The binder, an antibody Fv, covers a face of a DsrE family protein from a Euryarchaeota archaeon where several helices meet the neighbouring loops. This surface mixes exposed hydrophobic side chains with polar and charged ones.

Target sequence: MAKALFLILTGKENAARADLGLISASRSVERKRYDDLKVVFFGASEEYITELSGPALDAFKILYNAGAVDSACIAVAERLGKKEKLESMGIKLLPSGERIAHYVNDGYQVISF

Starting design: VH: QVQLVQSGAEVKKPGSSVKVSCKASGGSSGSNLISWVRQAPGQGLEWMGWIMEVWESANYAQKFQGRVIITADESSNTAYMELNSLKSEDTAVYYCAKELYYSEYEDDDVEEIYDPIWGQGTMVTVSS VL: DIVLTQTPLSLPVSLGDQASISCRSSQSILPGYGDLDFHWYLQKPGQSPKLLIYKISNRASGVPDRFSGSGSGTDFTLKISRVEAEDLGVYFCSQERQSNITTFGAGTKLELK

The two are predicted to dock like this:
Amino acid sequence: MAKALFLILTGKENAARADLGLISASRSVERKRYDDLKVVFFGASEEYITELSGPALDAFKILYNAGAVDSACIAVAERLGKKEKLESMGIKLLPSGERIAHYVNDGYQVISF
Amino acid sequence: QVQLVQSGAEVKKPGSSVKVSCKASGGSSGSNLISWVRQAPGQGLEWMGWIMEVWESANYAQKFQGRVIITADESSNTAYMELNSLKSEDTAVYYCAKELYYSEYEDDDVEEIYDPIWGQGTMVTVSS
Amino acid sequence: DIVLTQTPLSLPVSLGDQASISCRSSQSILPGYGDLDFHWYLQKPGQSPKLLIYKISNRASGVPDRFSGSGSGTDFTLKISRVEAEDLGVYFCSQERQSNITTFGAGTKLELK
């Protein structure tokens, strides 16, 4: 089976798309649709995930508990003033360009939201 | 400095339950994840699970699934570990640990910092 | 799940000796990903474990420079250049990151001959 990188870019400006990214990723983990699944948050999603509720929050918890949440971008988190909040939530802050390249070079299929 | 203070030792009968508390004090930065680890007499360390209070997420080691409940009370800065259906082999020292983690820039590189803080341990003795 | 195998389980020494403790992981831990969560702890009698080395080779605060960690892939080593009485105790390797599960080695007891 393939390995998937779910790259979640959108936030409140398109919450429906961000939610679908979270929910479809969580369902894919539960159903074991991929040999591995990782999630990287990059952009407006980095603020949005500090405000999740309802089904989107449930999906995030499933992903986090499965070890699927890789990181959010440290540079974006700092610009948004969300570094400390994201770290308090247990989200690692790393250079997203390097994380994406790592997964692509390791044969992950990128699915962006 | 963050300090973790655990509740006192307990003696329990088989089949009962125990609830150990872990109170954090002092300022903090980084992750608010609390882990629970036990150590039977003369044995190694055994991870039981963790909680991230911020969004009420807990994860348990498979060995303890169904018997352990990890909770937290943000208003009192206290985490709890409850172990049910106690057996003599559950006799151990139970530790909590706070997983302090953060990242910083250093000369265009990102450095990850890890500095876990451990509680003093709580002895739980299960005897008939 | 990752299994960590420590050798030896008991290491008798004289003060001033060099000491070397090995830990082998059942799965490769890749460098350069920002997720190399391989650590060493020292537990002295009657005390909680204390972090000694984090992320393979970084000494924790207050740890003397006679302690060093190294390794890559599946093989990791802790070295003590000159054993002192305060170094006696049980050394544990640990790994965290795979599915957010922490795994410990069985421990190595460093003790006087």

All structures and effects on binding described here are a model's predictions, and none has been measured. Numbering runs sequentially along each chain, without an antibody numbering scheme.

At the start, CDR-H2 rests against target Lys61, Tyr64, Asn65 and Met89. CDR-H3 reaches target Ile74, Glu78 and the stretch from Lys92 to Pro95, while light Tyr33 lies against target His102. Each step modifies the best design so far and is compared with it.

The first step, heavy Y101F/E112N, is predicted to be very harmful. Heavy Tyr101 lay against target Lys92, and heavy Glu112 against target Leu94. The substitutions remove a hydroxyl from the former and shorten and neutralize the latter. The variant cannot be placed reliably on the target, so its contacts offer no explanation.

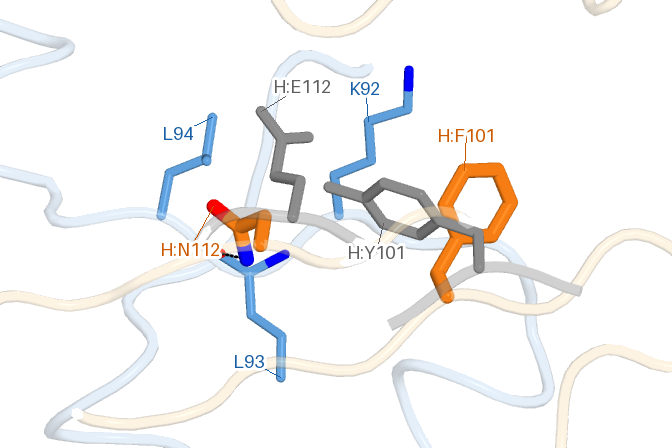
Heavy Y101F/E112N near target Lys92, Leu93 and Leu94, with old side chains in gray, new ones in orange and target residues in blue. These views use one predicted model apiece and draw its polar contacts as dashes; the discussion ignores those that don't recur across predictions.

Heavy N59L/Y102E/Y105R is predicted to be harmless but no better, and is not kept. Heavy Arg105 preserves the tyrosine's contact with target Ile74 and forms a salt bridge with target Glu78. Heavy Leu59, however, cannot make the asparagine's hydrogen bond to the backbone of target Asn65, and heavy 102 only grazes the target with either residue. Gain and loss may cancel.

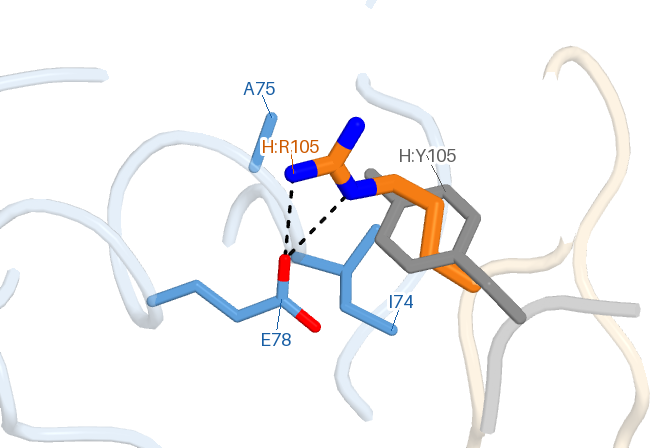
Heavy Y105R beside target Ile74, Ala75 and Glu78.

With heavy W55V/S103D, the design is expected to be a much weaker binder. Heavy Trp55 covered target Phe60, Lys61, Tyr64 and Met89, and heavy Ser103 hydrogen-bonded to target Lys83, Glu87 and Leu93. Valine offers far less surface, and aspartate could bring a negative charge near target Glu87. Either might matter, but the model finds no dependable placement against which to check.

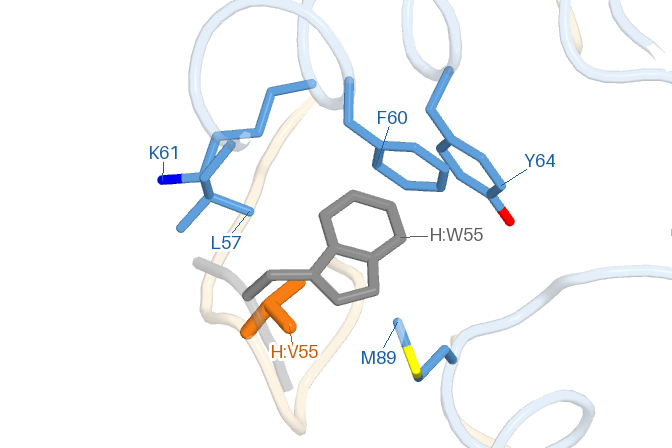
Heavy W55V, laid onto the earlier design's pose, with target Leu57, Phe60, Lys61, Tyr64 and Met89.

Heavy W55I/Y105R is predicted to bind more tightly and becomes the best design so far. Heavy Ile55 gives up the tryptophan's hydrogen bond to target Met89 but still fits against target Phe60, Tyr64 and Met89, so this hydrophobic patch seems not to require a ring. Heavy Arg105 again lies along target Ile74 and Ala75 and pairs with target Glu78. Its nonpolar stem and charged tip suit that arrangement, although the two substitutions cannot be credited separately.

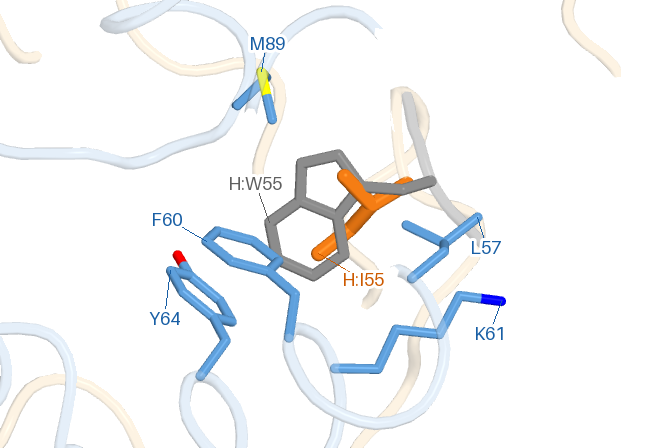
Heavy W55I among target Leu57, Phe60, Lys61, Tyr64 and Met89.

Combining heavy M52Y/N59Q with light D37W gives a design that is far inferior by the score. Heavy Tyr52 keeps the methionine's contacts and adds hydrogen bonds to the backbone of target Met89 and Gly90, while heavy 59 remains marginal. Light Trp37 replaces a salt bridge to target Lys92 with simple packing, and heavy Trp50 and Ile55 each lose a contact. The missing charge pair and the bulkier residue at heavy 52 are both plausible causes.

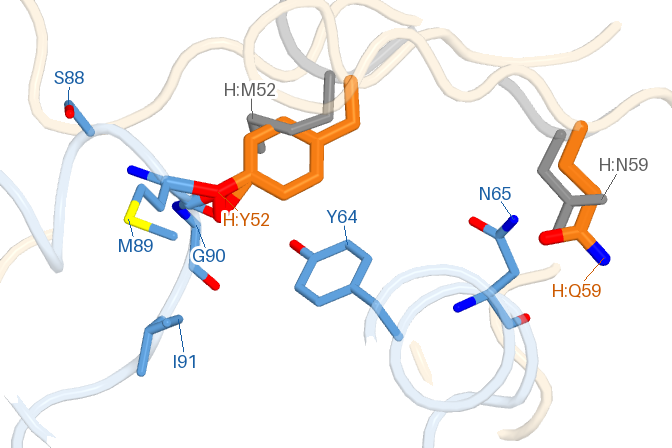
Heavy M52Y/N59Q near target Tyr64, Asn65, Met89 and Gly90.

Heavy I55L/S103Y/R105K is expected to be a weaker binder. Heavy Leu55 no longer reaches target Tyr64 or Met89. Heavy Tyr103 gains packing but loses the serine's hydrogen bond to the backbone of target Leu93. Heavy Lys105 keeps the salt bridge to target Glu78 but leaves target Ala75. Each substitution gives something up, so the cost may be shared.

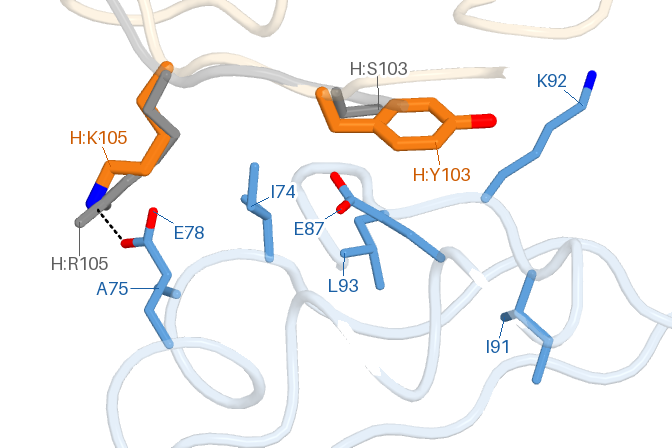
Heavy S103Y/R105K with target Ile74, Ala75, Glu78, Glu87, Lys92 and Leu93.

Heavy N32H/S57D is about equal by the score and is set aside. Heavy His32 retains the backbone hydrogen bond to target Ser88 and adds some packing there. Heavy Asp57 loses the serine's hydrogen bond to target Asn65 and forms no salt bridge with target Lys61, despite touching it.

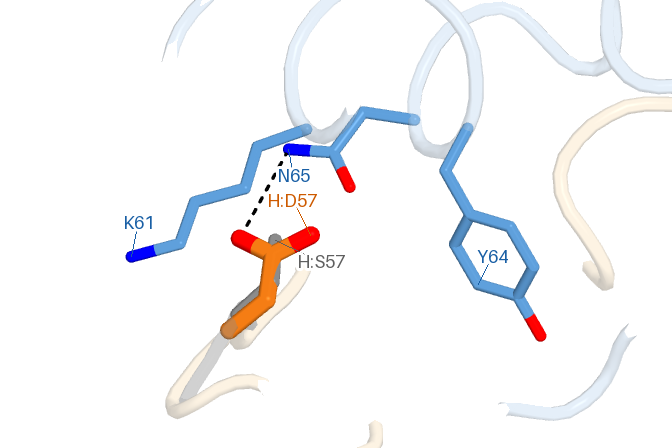
Heavy S57D beside target Lys61, Tyr64 and Asn65.

Heavy S57N together with light E96D/S99R is predicted to be helpful, and all three substitutions are carried forward. Heavy Asn57 makes the same contacts as serine, and light 96 stays clear of the target. The main difference is in CDR-L3, where light Arg99 now lies against target Lys92 and light Asn100 reaches target Gly67. Since arginine and lysine share a charge, any benefit probably comes from the added reach and packing.

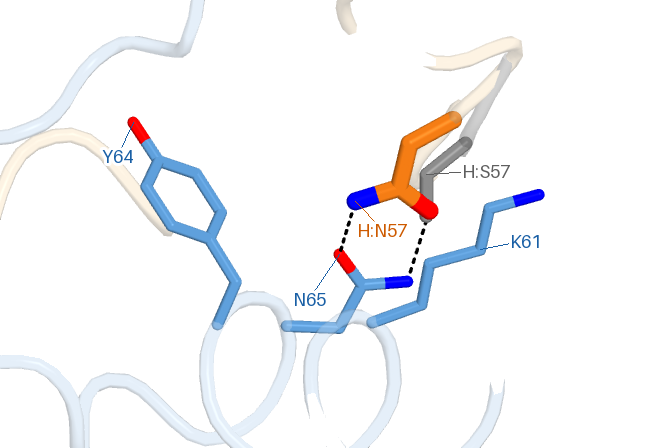
Heavy S57N beside target Lys61, Tyr64 and Asn65.

Predicted binding is essentially unchanged by heavy V54S with light I29L/F38L, and the variant is not retained. Heavy Ser54 only brushes target Ser88, against which valine had packed. Neither light position makes a lasting contact with the target before or after.

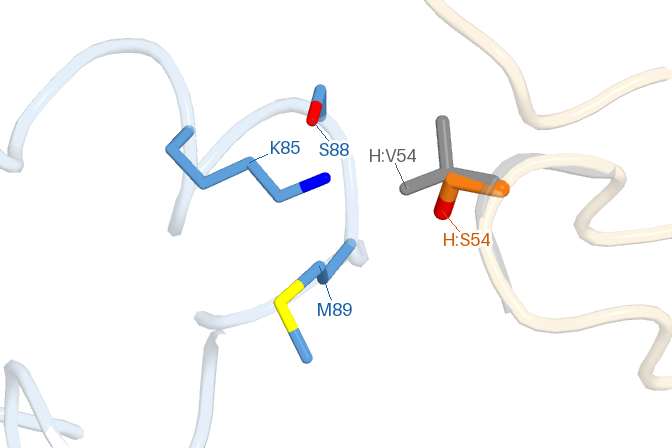
Heavy V54S near target Lys85, Ser88 and Met89.

The variant carrying heavy M52Q/V54T and light N100P is predicted to bind more weakly. Heavy Gln52 and Thr54 preserve the earlier packing, and the glutamine adds a hydrogen bond to the backbone of target Met89. Light Pro100 loses the asparagine's hydrogen bond to target Asn65 and its contact with target Gly67. Proline has no hydrogen-bond donor and restricts the loop, which makes it a reasonable suspect, though it is not tested alone.

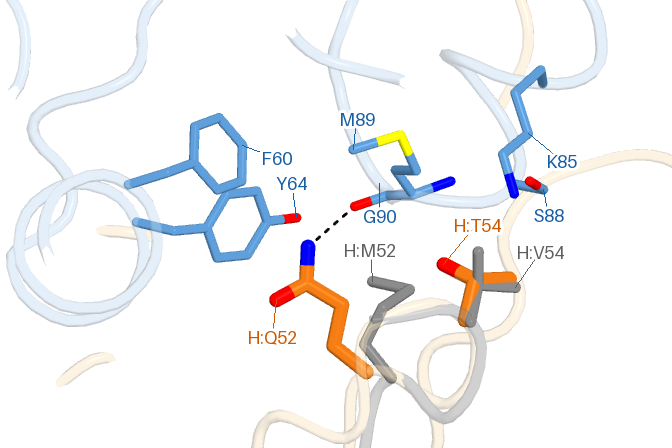
Heavy M52Q/V54T near target Tyr64, Ser88 and Met89.

Heavy V54S/E56D is predicted to be neutral and is not adopted. This time heavy Ser54 exchanges the valine's packing for a hydrogen bond to the backbone of target Ser88. Heavy Asp56 binds target Lys61 through its main chain, as glutamate did, so shortening the side chain appears to matter little.

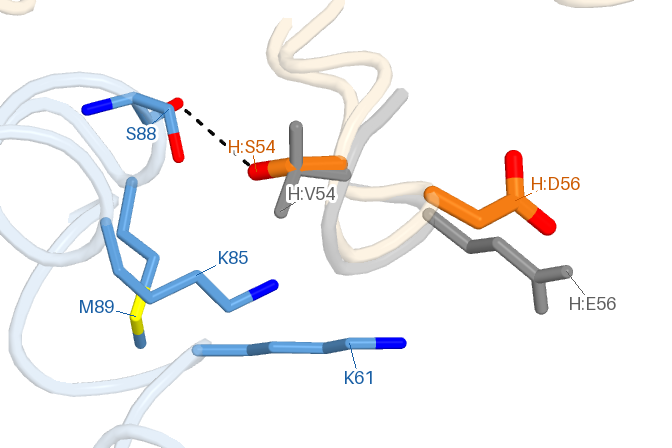
Heavy V54S/E56D with target Lys61, Lys85, Ser88 and Met89.

Heavy E56D/N57W/Y102R is superior by the score and becomes the best design so far. Heavy Trp57 trades the asparagine's hydrogen bond for a broad contact across target Lys61, Tyr64 and Asn65. Heavy Asp56 leaves the target, and heavy Arg102 is as peripheral as the tyrosine was. CDR-H2 appears to shift: Ile55 loses its contacts, Val54 gains target Lys85 and Met89, and Asn59 hydrogen-bonds to target Asn65. The large ring is the likeliest contributor, although its effect is not isolated.

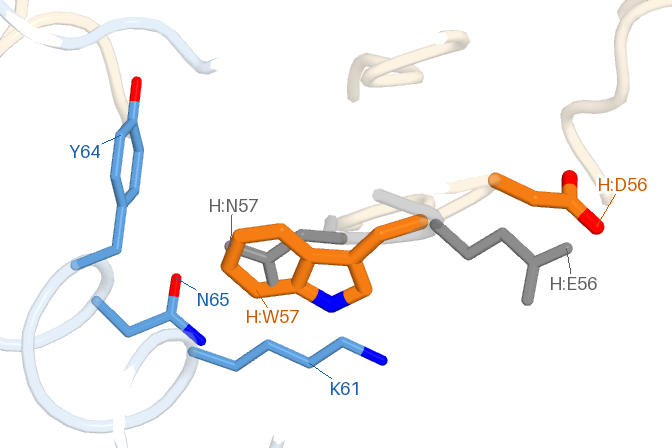
Heavy E56D/N57W beside target Lys61, Tyr64 and Asn65.

A much weaker binder is expected from heavy N59G/E112L. Glycine removes the hydrogen bond from heavy 59 to target Asn65. Heavy Leu112 still touches target Leu94 and adds target Lys92, but heavy Glu104 loses its salt bridge to target Lys83. Both replacements of heavy Glu112 occur in designs that fare much worse, suggesting that its charge matters, though each comes with another substitution.

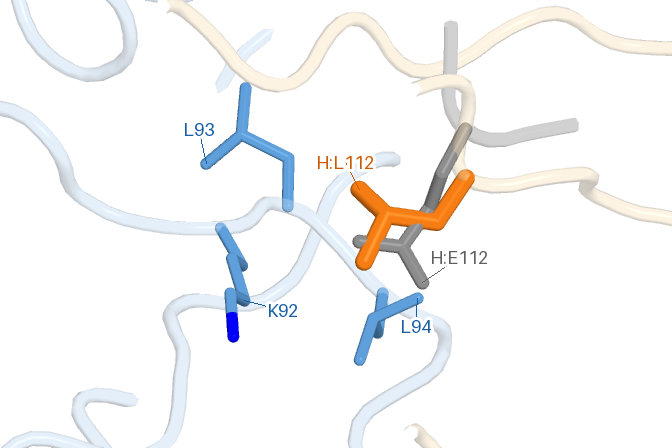
Heavy E112L near target Lys92, Leu93 and Leu94.

Heavy W57L with light R99Q/N100P is predicted to be harmful. Heavy Leu57 touches the same target residues as tryptophan, with a smaller surface. Light Gln99 loses the arginine's backbone hydrogen bond to target Tyr64 and its packing against target Gly90 and Lys92, while light Pro100 again loses contact. The withdrawal of CDR-L3 may explain the decline, which renewed contacts from heavy Ile55 do not offset.

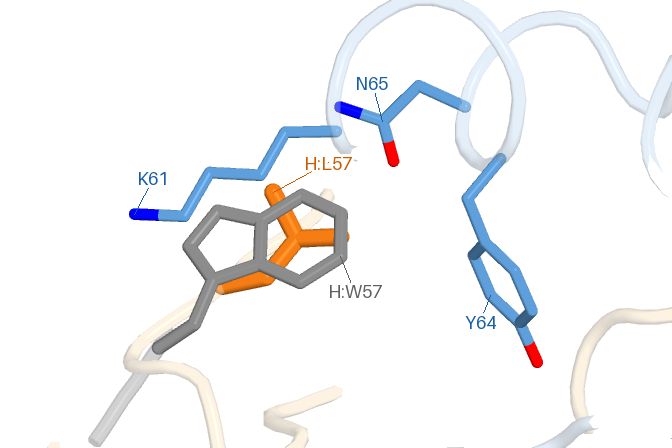
Heavy W57L beside target Lys61, Tyr64 and Asn65.

Heavy M52Y with light Q98N is predicted to bind far more weakly. Heavy Tyr52 adds a hydrogen bond to target Tyr64, and light Asn98 replaces packing on target Gly67 with a hydrogen bond to its backbone. Meanwhile, heavy Val54 loses target Lys85 and Met89, and light Asn100 loses its bond to target Asn65. As in the earlier M52Y variant, neighbouring contacts disappear, suggesting that the ring displaces its surroundings.

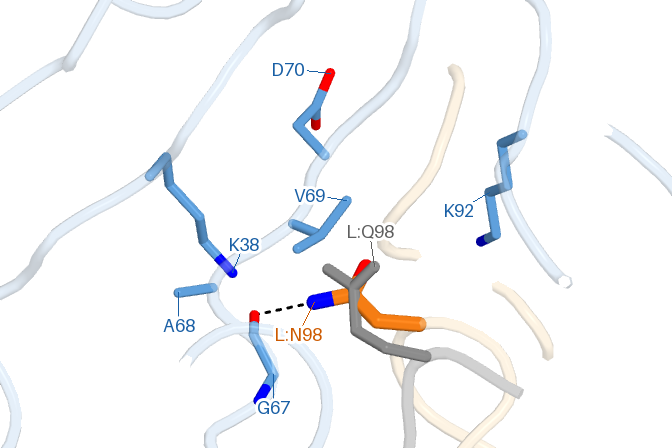
Light Q98N near target Gly67, Val69, Asp70 and Lys92.

The best design overall carries heavy W55I/E56D/S57W/Y102R/Y105R and light E96D/S99R. It is far superior to the starting design by the score, and its interface is modelled with confidence.

Final design: VH: QVQLVQSGAEVKKPGSSVKVSCKASGGSSGSNLISWVRQAPGQGLEWMGWIMEVIDWANYAQKFQGRVIITADESSNTAYMELNSLKSEDTAVYYCAKELYRSEREDDDVEEIYDPIWGQGTMVTVSS VL: DIVLTQTPLSLPVSLGDQASISCRSSQSILPGYGDLDFHWYLQKPGQSPKLLIYKISNRASGVPDRFSGSGSGTDFTLKISRVEAEDLGVYFCSQDRQRNITTFGAGTKLELK

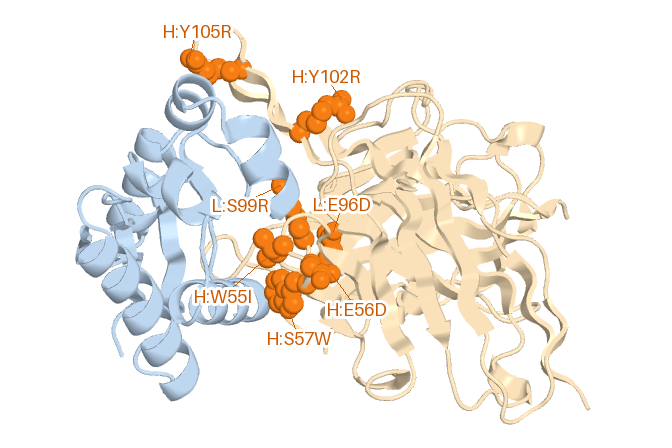
The final complex, with the target in pale blue, the binder in pale orange and side chains that differ from the start as orange spheres.

The predictions favor hydrophobic coverage of target Lys61, Tyr64 and Met89, supplied by heavy Trp50, a flexible Met52, a compact Val54 and a broad ring at heavy 57. Around this patch they favor amides at heavy 59 and light 100 that hydrogen-bond to target Asn65, and a long arginine at light 99 lying against target Gly90 and Lys92. In CDR-H3, the favored design has a small Ser103 bonding to the backbone of target Leu93, Val110 against target Ile74 and Pro95, and Glu112 against target Leu94. Complementary charges complete the interface: heavy Arg105 with target Glu78, heavy Glu104 with target Lys83, and light Asp35 and Asp37 with target Lys92.

Because every step combines substitutions, the cautions are inferences. The predictions disfavor designs with tyrosine at heavy 52, proline at light 100, or replacement of heavy Ser103, heavy Glu112 or light Asp37. An added hydrogen bond is no assurance of tighter predicted binding when neighbouring packing or a salt bridge is lost.